# Designing a minibinder against a bacterial dUTPase

The target is deoxyuridine 5'-triphosphate nucleotidohydrolase (dUTPase) from Pseudomonadota: MTVPMTVQMKVLNERIRELGLPSYGSDKAAGLDLRACLEEPVSVAPGQTVMVPTGIALHIDDPDYAGFIYARSGLGAKTGLVPGNLVGVIDADYQGEVMVAAWNRNRPDAQPVTINPGDRIAQMVIGRVQRIVLEEVNAFETSVRGVGGFGSTGVA

The starting design is a 64-residue minibinder: SVRVLIMDPYMDPDDEESVRKLLENALAFMKHHGIPPDRESAEEILAMMGNDEVARRVLELLDQ

Predicted structure:
């Protein structure tokens, strides 16, 4: 049995309480659904990016963890609405509002995508990250892979 | 609304009225959401637009 990590959350816009605070969509979901904290629908034409507030801020605090903002499963493929920075990274010391850069990646002749208040526009996964100290070297010890990370180890 | 910021990658970077309007909208958005209206924050946001020349023009106006 594992105890979930606790992450502090502030509500920055009370509207998000009615629209829906971040939550897991199922018992085994990897990410928290993030909802658009909007007063009215927003139309996103092909190619456009909308900076969408979520109405909340997080403070992870523990430097062994970060937040990762991903597209929701299937939403990007179905509507073409994806995070504009592909994957957003929320550092442990970030305390500002969580924002989603929602990009309509469809061709110019496609229909606009509407984001309604409370729509689940992204998901956030809290993940363990390992900080490192770099040791500069002039050479590596030889390994089976060597510089062959692009399939070379499978060459007879 | 100043609560959202919409950025169009097809904006003409030489259309000064449109560039000024985007600057105004970006500043209002940042102010409303408590984001410092400094160059670094603006640059990060405008980078999401997908048009580096327009972003450059907006930042030039911000620096004035």

The site centers on the target strand running through G47, Q48, T49, V50 and M51. A short binder strand pairs with it, with backbone hydrogen bonds from binder L5 to target M51 and from binder M7 to target T49. From the binder's helices, F29, H33 and M48 reach a mostly nonpolar target patch that includes M51, P53, M99 and A101.

All structures and binding outcomes here are computed predictions, and none has been measured. Each candidate is made from the best design so far and compared with it.

## The paired strand and its surroundings

The first candidate carries L5->I. Binder L5 hydrogen-bonds to the backbone of target M51 and also rests against that residue. Introduced into this binder, the mutation is predicted to be about neutral for binding. Isoleucine keeps both interactions, probably because it offers a branched hydrocarbon of the same size. Nearby contacts shift, and the salt bridge from binder R3 to target E39 disappears. The starting design stays in place.

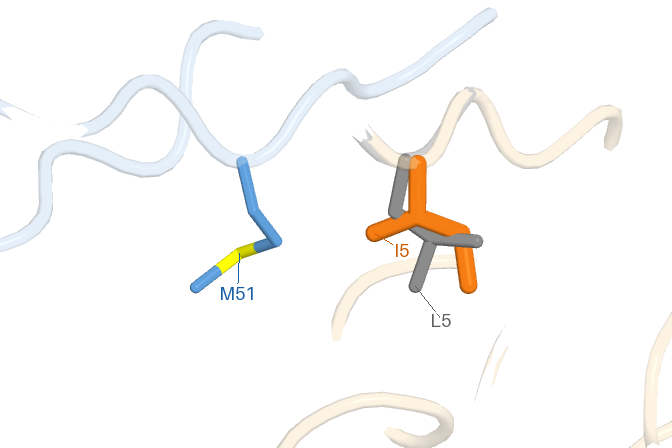
Binder L5->I beside target M51, with the old side chain in gray, the new one in orange and target residues in blue. Here and below, any dashes link polar atoms that lie close in one sampled model; only those that persist from model to model count as bonds in the text.

Next come D8->A and F29->I together. Binder D8 lies against target Q48, and binder F29 covers target M51 and M99. Following these mutations, the binder is expected to bind much less tightly, and the model cannot place it reliably. Both side chains shrink, so lost contact surface is a plausible cause, but their effects cannot be separated.

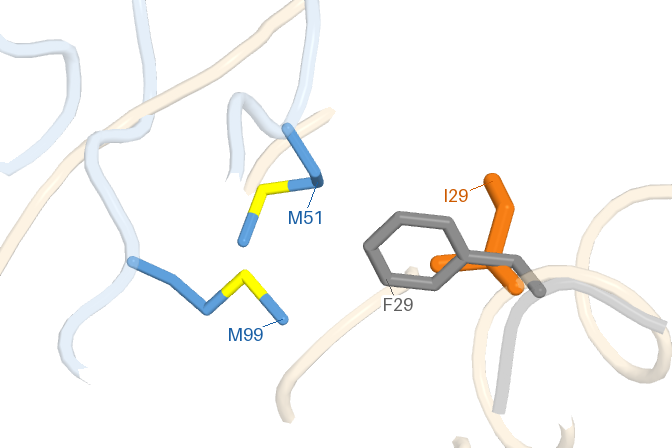
Binder F29->I near target M51 and M99, laid onto the earlier design's pose.

R3->E reverses the charge of a binder loop residue that touches target E39 and forms a salt bridge with it. The modeled complex suggests that this tightens binding. The glutamate forms a salt bridge with target R15 instead, and binder V4 gains contact with target V50. The new pairing apparently outweighs the cost of sitting near the like charge of E39. This becomes the best design so far, and E3 is carried forward.

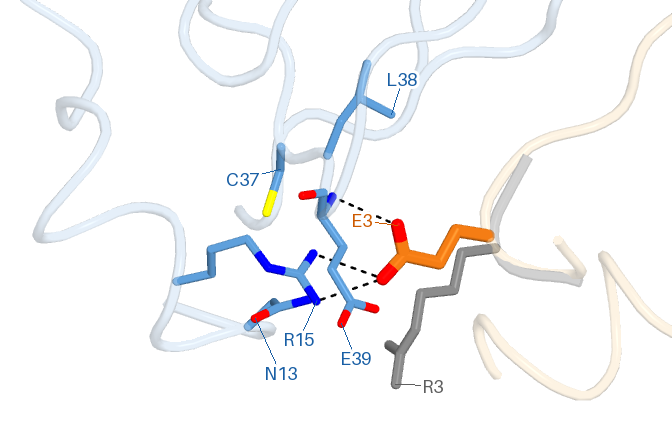
Binder R3->E among target N13, R15, C37, L38 and E39.

L5->M changes the binder leucine that bonds to and leans on target M51. After this mutation, the binder is predicted to hold the target far more loosely. The backbone hydrogen bond survives, but the packing against M51 is gone. Binder I6 also takes over from D8 in touching target Q48. Since isoleucine is tolerated, being hydrophobic seems insufficient here: a flexible, unbranched chain may fill the space poorly.

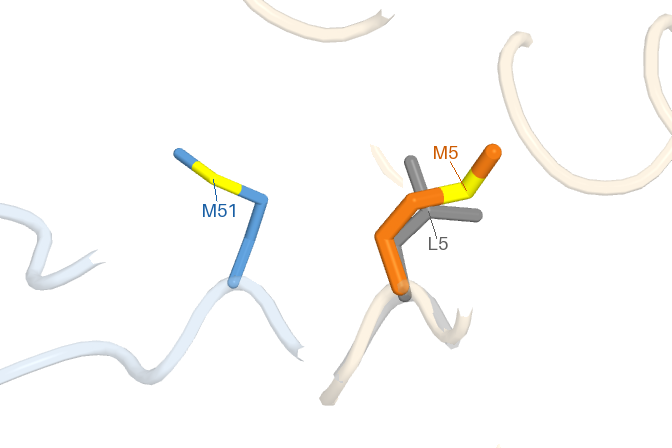
Binder L5->M beside target M51.

Another candidate combines L5->K, at the contact with target M51, and D8->N, at the contact with target Q48. Introduced together, they are a large predicted setback, with no dependable binding arrangement. Lysine puts a charge against a nonpolar partner, which could be enough, although the loss of the aspartate's charge may also matter.

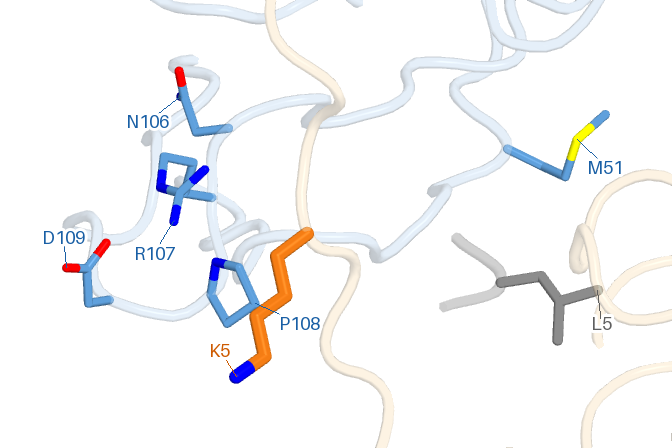
Binder L5->K with target M51 and N106 through D109, laid onto the earlier design's pose.

E3->V and D8->K replace two acidic binder residues, the first paired with target R15 and the second touching target Q48. Following these mutations, binding is expected to be much weaker, and the binder's position becomes uncertain. Valine cannot form the salt bridge, and lysine reverses the charge at position 8. Either could contribute.

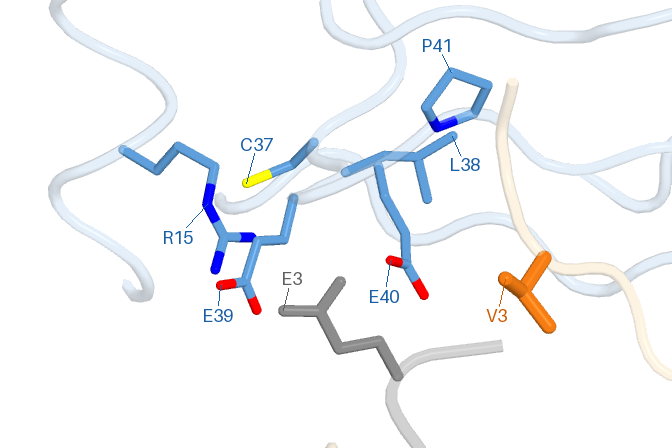
Binder E3->V near target R15 and C37 through P41, laid onto the earlier design's pose.

E3->W comes with M7->I. Binder E3 pairs with target R15, while binder M7 bonds to the backbone of target T49 and touches T49 and M51. The modeling suggests that the pair greatly loosens binding, and it yields no trustworthy complex. Tryptophan gives up the charge pairing, and the shorter isoleucine may not reach as far as methionine does.

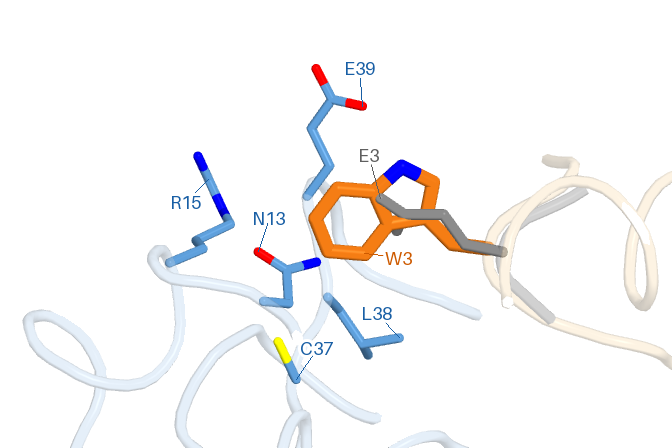
Binder E3->W among target N13, R15, C37, L38 and E39.

D8->L and F29->M alter the binder's contact with target Q48 and its aromatic cover over target M51 and M99. After these mutations, the predicted hold is far looser, with no clear placement on the target. Leucine removes a charge beside a polar residue, and methionine lacks the ring's flat, rigid face. Which matters more is unresolved.

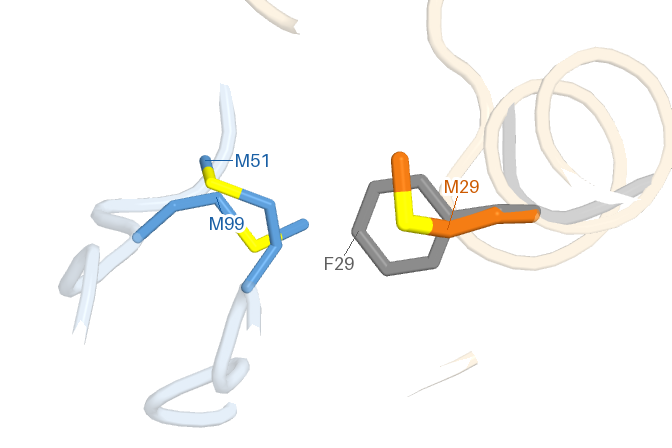
Binder F29->M near target M51 and M99, laid onto the earlier design's pose.

## The loop beside target G47 and the strand leading to it

Y10->L changes a binder loop residue that only grazes target P46, G47 and P108. Introduced into this binder, it is a predicted setback. Leucine makes no consistent contact with the target. Even a light touch from the longer aromatic side chain may therefore be useful.

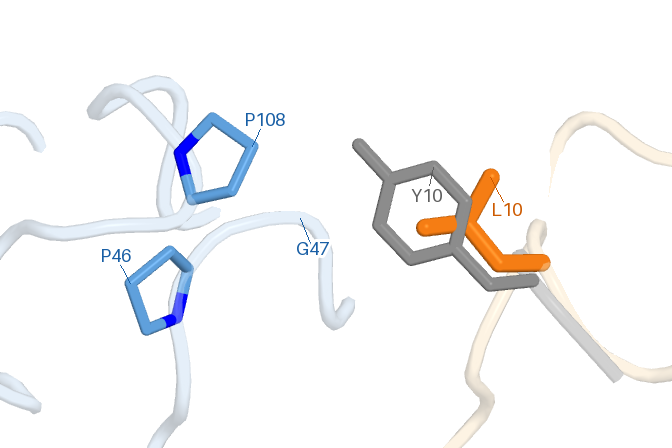
Binder Y10->L near target P46, G47 and P108.

The next candidate pairs I6->L with Y10->F. At this stage binder I6 rests on target V50, and Y10 brushes target P46, G47 and P108. Following both mutations, the binder is expected to bind less tightly. L6 touches target Q48 as well as V50, but binder D8 loses Q48, and F10 no longer reaches P108. The tyrosine hydroxyl may help, or the strand may prefer beta-branched isoleucine; the pair does not distinguish these ideas.

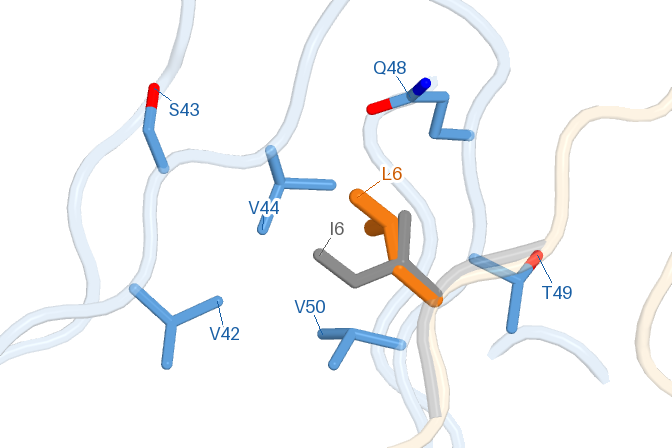
Binder I6->L among target V42, S43, V44, Q48, T49 and V50.

L5->P and E40->D change the binder's strand contact with target M51 and a binder helix residue with no regular target partner. The modeling suggests much looser binding, without a reliable docked structure. Proline has no backbone NH and fits poorly in a paired strand, making it the likelier cause, though it is not tested alone.

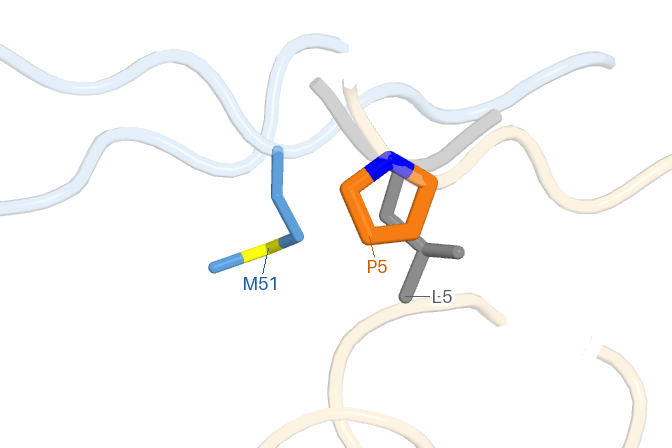
Binder L5->P beside target M51.

P9->R arrives with D52->P. Binder P9 lies against target G47, while binder D52, in the third helix, makes no lasting target contact. After these mutations, the binder is predicted to hold on far more tightly. R9 keeps the G47 contact, adds a backbone hydrogen bond to it and reaches target W103. Binder Y10 settles against target G47 and P108, and I6 touches target Q48, although M7 loses its packing against target T49.

Replacing proline frees a backbone NH, which may let the strand pairing extend, and arginine's long side chain suits a tryptophan surface. P52 stays clear of the target but could affect the binder's fold, so the gain belongs to the pair. Both mutations are carried forward in the new best design so far.

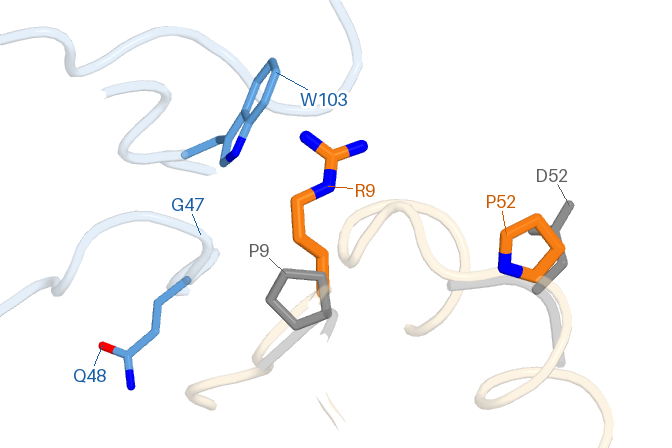
The P9->R, D52->P candidate, shown with target G47, Q48 and W103.

## The surface around target M51 and its flanks

F29->L replaces the binder ring that spans target M51 and M99. Introduced on its own, it is a large predicted setback. Leucine retains M99 but loses M51, and added contacts from binder M7 to target T49 and binder H33 to target E97 do not compensate. The broad ring seems necessary to span both methionines, which also fits the earlier pairs containing isoleucine or methionine here.

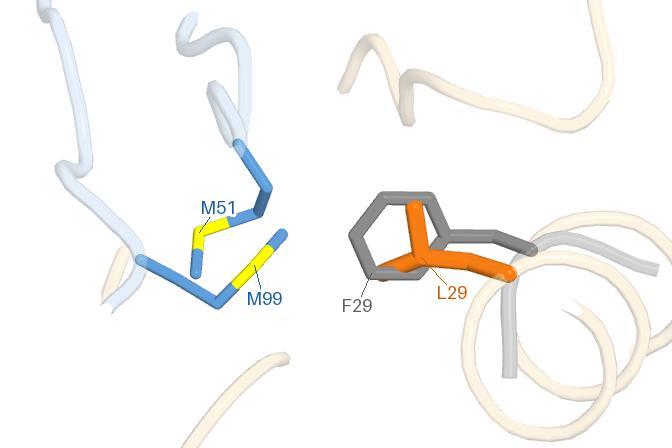
Binder F29->L beside target M51 and M99.

E3->W and D8->L now appear together, replacing the binder's partners for target R15 and Q48. Following these mutations, binding is expected to be much weaker, and the model finds no convincing placement. Two acidic groups become hydrophobic ones beside polar target residues, a plausible mismatch that cannot be assigned to either position alone.

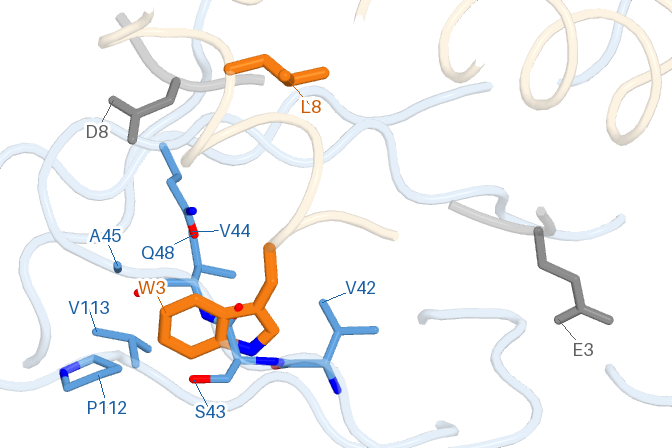
The E3->W, D8->L candidate near target V42 through A45, Q48, P112 and V113, laid onto the earlier design's pose.

L5->F and M7->I change two binder residues that both lean on target M51 and bond to the target strand's backbone. The modeled complex suggests that binding loosens greatly. The backbone bonds remain, but neither new side chain sits against M51. Binder E3 gains contacts with target L38 and E39, while binder D8, R9 and Y10 lose packing at the other end. Strand pairing apparently needs well-fitted side chains to support it.

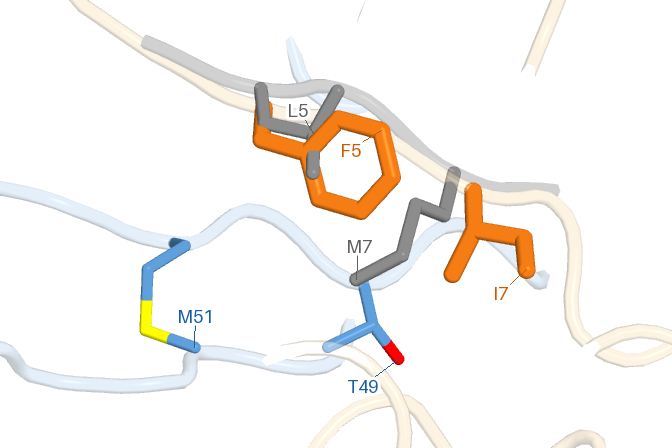
Binder L5->F and M7->I beside target T49 and M51.

L5->R and I6->P alter neighboring binder residues, the first touching target M51 and the second target Q48 and V50. After these mutations, the predicted hold is far looser, and the binding geometry is uncertain. A charge against methionine and a proline within the strand could each disrupt this part of the interface.

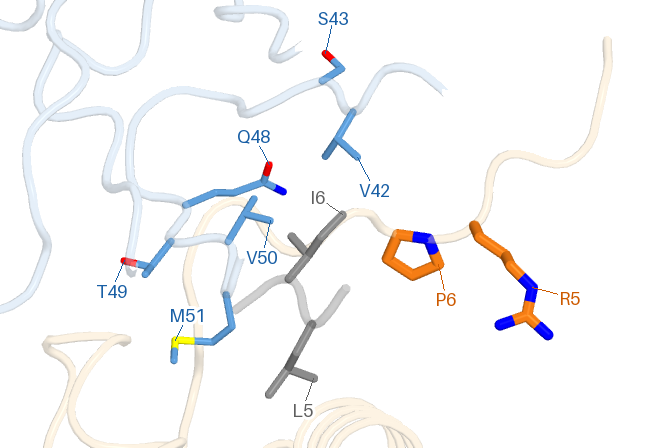
Binder L5->R and I6->P near target V42, S43 and Q48 through M51, laid onto the earlier design's pose.

R9->K is combined with M49->L. Binder R9 bonds to target G47 and touches G47 and W103, while binder M49 only skims target T49. Introduced together, these conservative mutations are a large predicted setback. K9 keeps the backbone bond and the W103 contact but loses packing against G47. L49 gains a backbone hydrogen bond and closer contact with T49, and binder E3 gains contacts with target L38 and E39. However, binder M7, D8 and Y10 lose their packing against target M51, Q48 and P108, respectively. The interface may shift unfavorably, through either mutation.

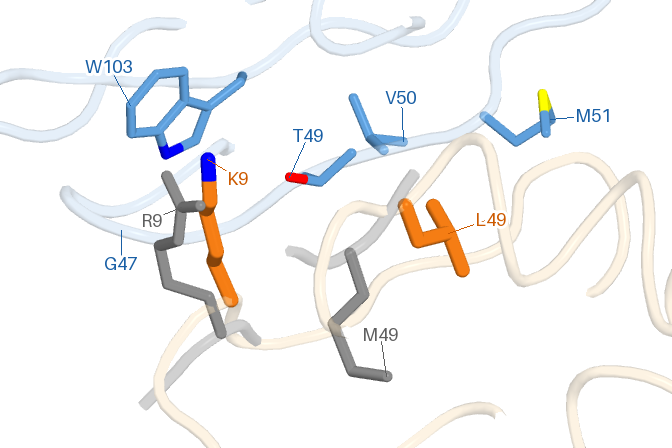
Binder R9->K and M49->L with target G47, T49, V50, M51 and W103.

L5->D and D8->E change the binder's contacts with target M51 and Q48. Following this pair, the binder is expected to bind much less tightly, and its placement is unreliable. Aspartate is short, charged and poorly suited to strands, so position 5 is the more obvious suspect, but the longer acid at position 8 cannot be cleared.

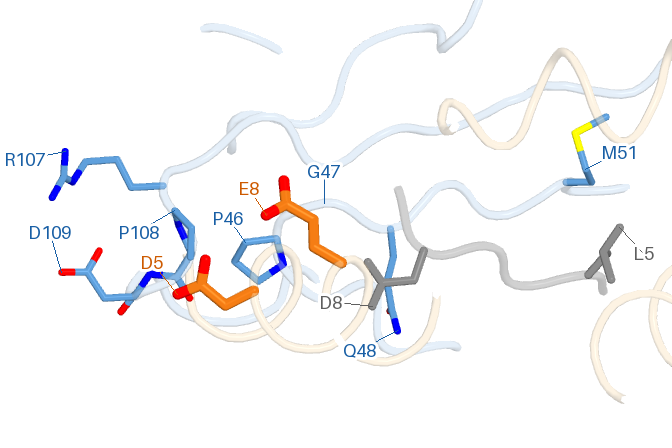
Binder L5->D and D8->E near target P46 through Q48, M51 and R107 through D109, laid onto the earlier design's pose.

M48->W enlarges a binder helix residue whose backbone bonds to target T49 and which rests against target M51, N85 and A101. The modeled complex suggests that this loosens binding. Tryptophan keeps all of these interactions and adds target G84, so the contacts do not explain the result. The rigid ring may simply fit less comfortably than methionine.

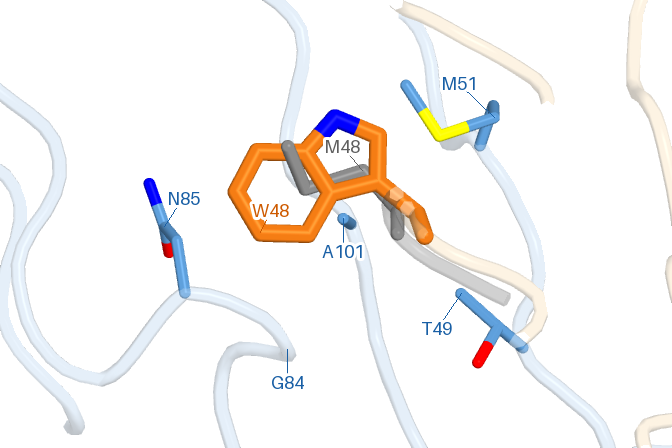
Binder M48->W among target T49, M51, G84, N85 and A101.

## The whole interface

The best design overall carries R3->E, P9->R and D52->P: SVEVLIMDRYMDPDDEESVRKLLENALAFMKHHGIPPDRESAEEILAMMGNPEVARRVLELLDQ

It is predicted to bind far better than the starting design, and its interface is modeled with confidence.

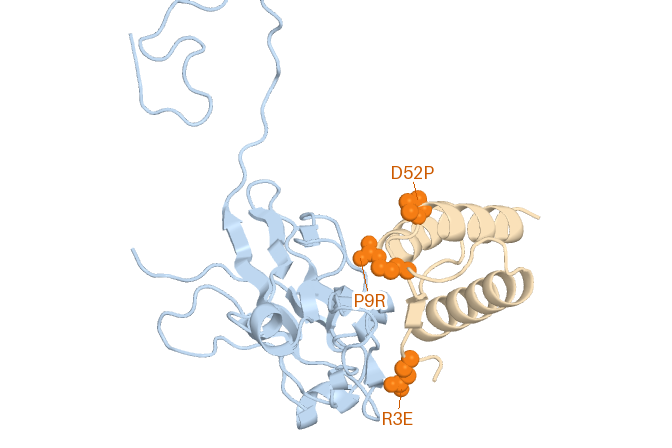
The final complex, with the target in pale blue, the binder in pale orange and side chains that differ from the start as orange spheres.

The predictions favor a binder strand that pairs with target M51 and T49 and continues its backbone bonding to G47. Target M51 is the hub, surrounded by binder L5, M7, F29 and M48. Position 5 suits leucine or isoleucine, position 29 the phenylalanine ring, and position 48 methionine over tryptophan. Binder V4 and I6 cover target V50, while binder H33, never varied, touches target P53 and M99 and hydrogen-bonds to E97.

At the edges, the predictions favor glutamate at binder position 3, facing target R15, and tyrosine at position 10, by target G47 and P108. Arginine at position 9, against target W103, is favored in combination with proline at 52. Binder I6, M7, D8 and M49 are sensible to keep, although they are only ever changed alongside another residue.

The modeled results argue against charges at position 5, prolines within the paired strand, smaller side chains at position 29, and any change that gives up packing around target M51, even when it adds contacts elsewhere.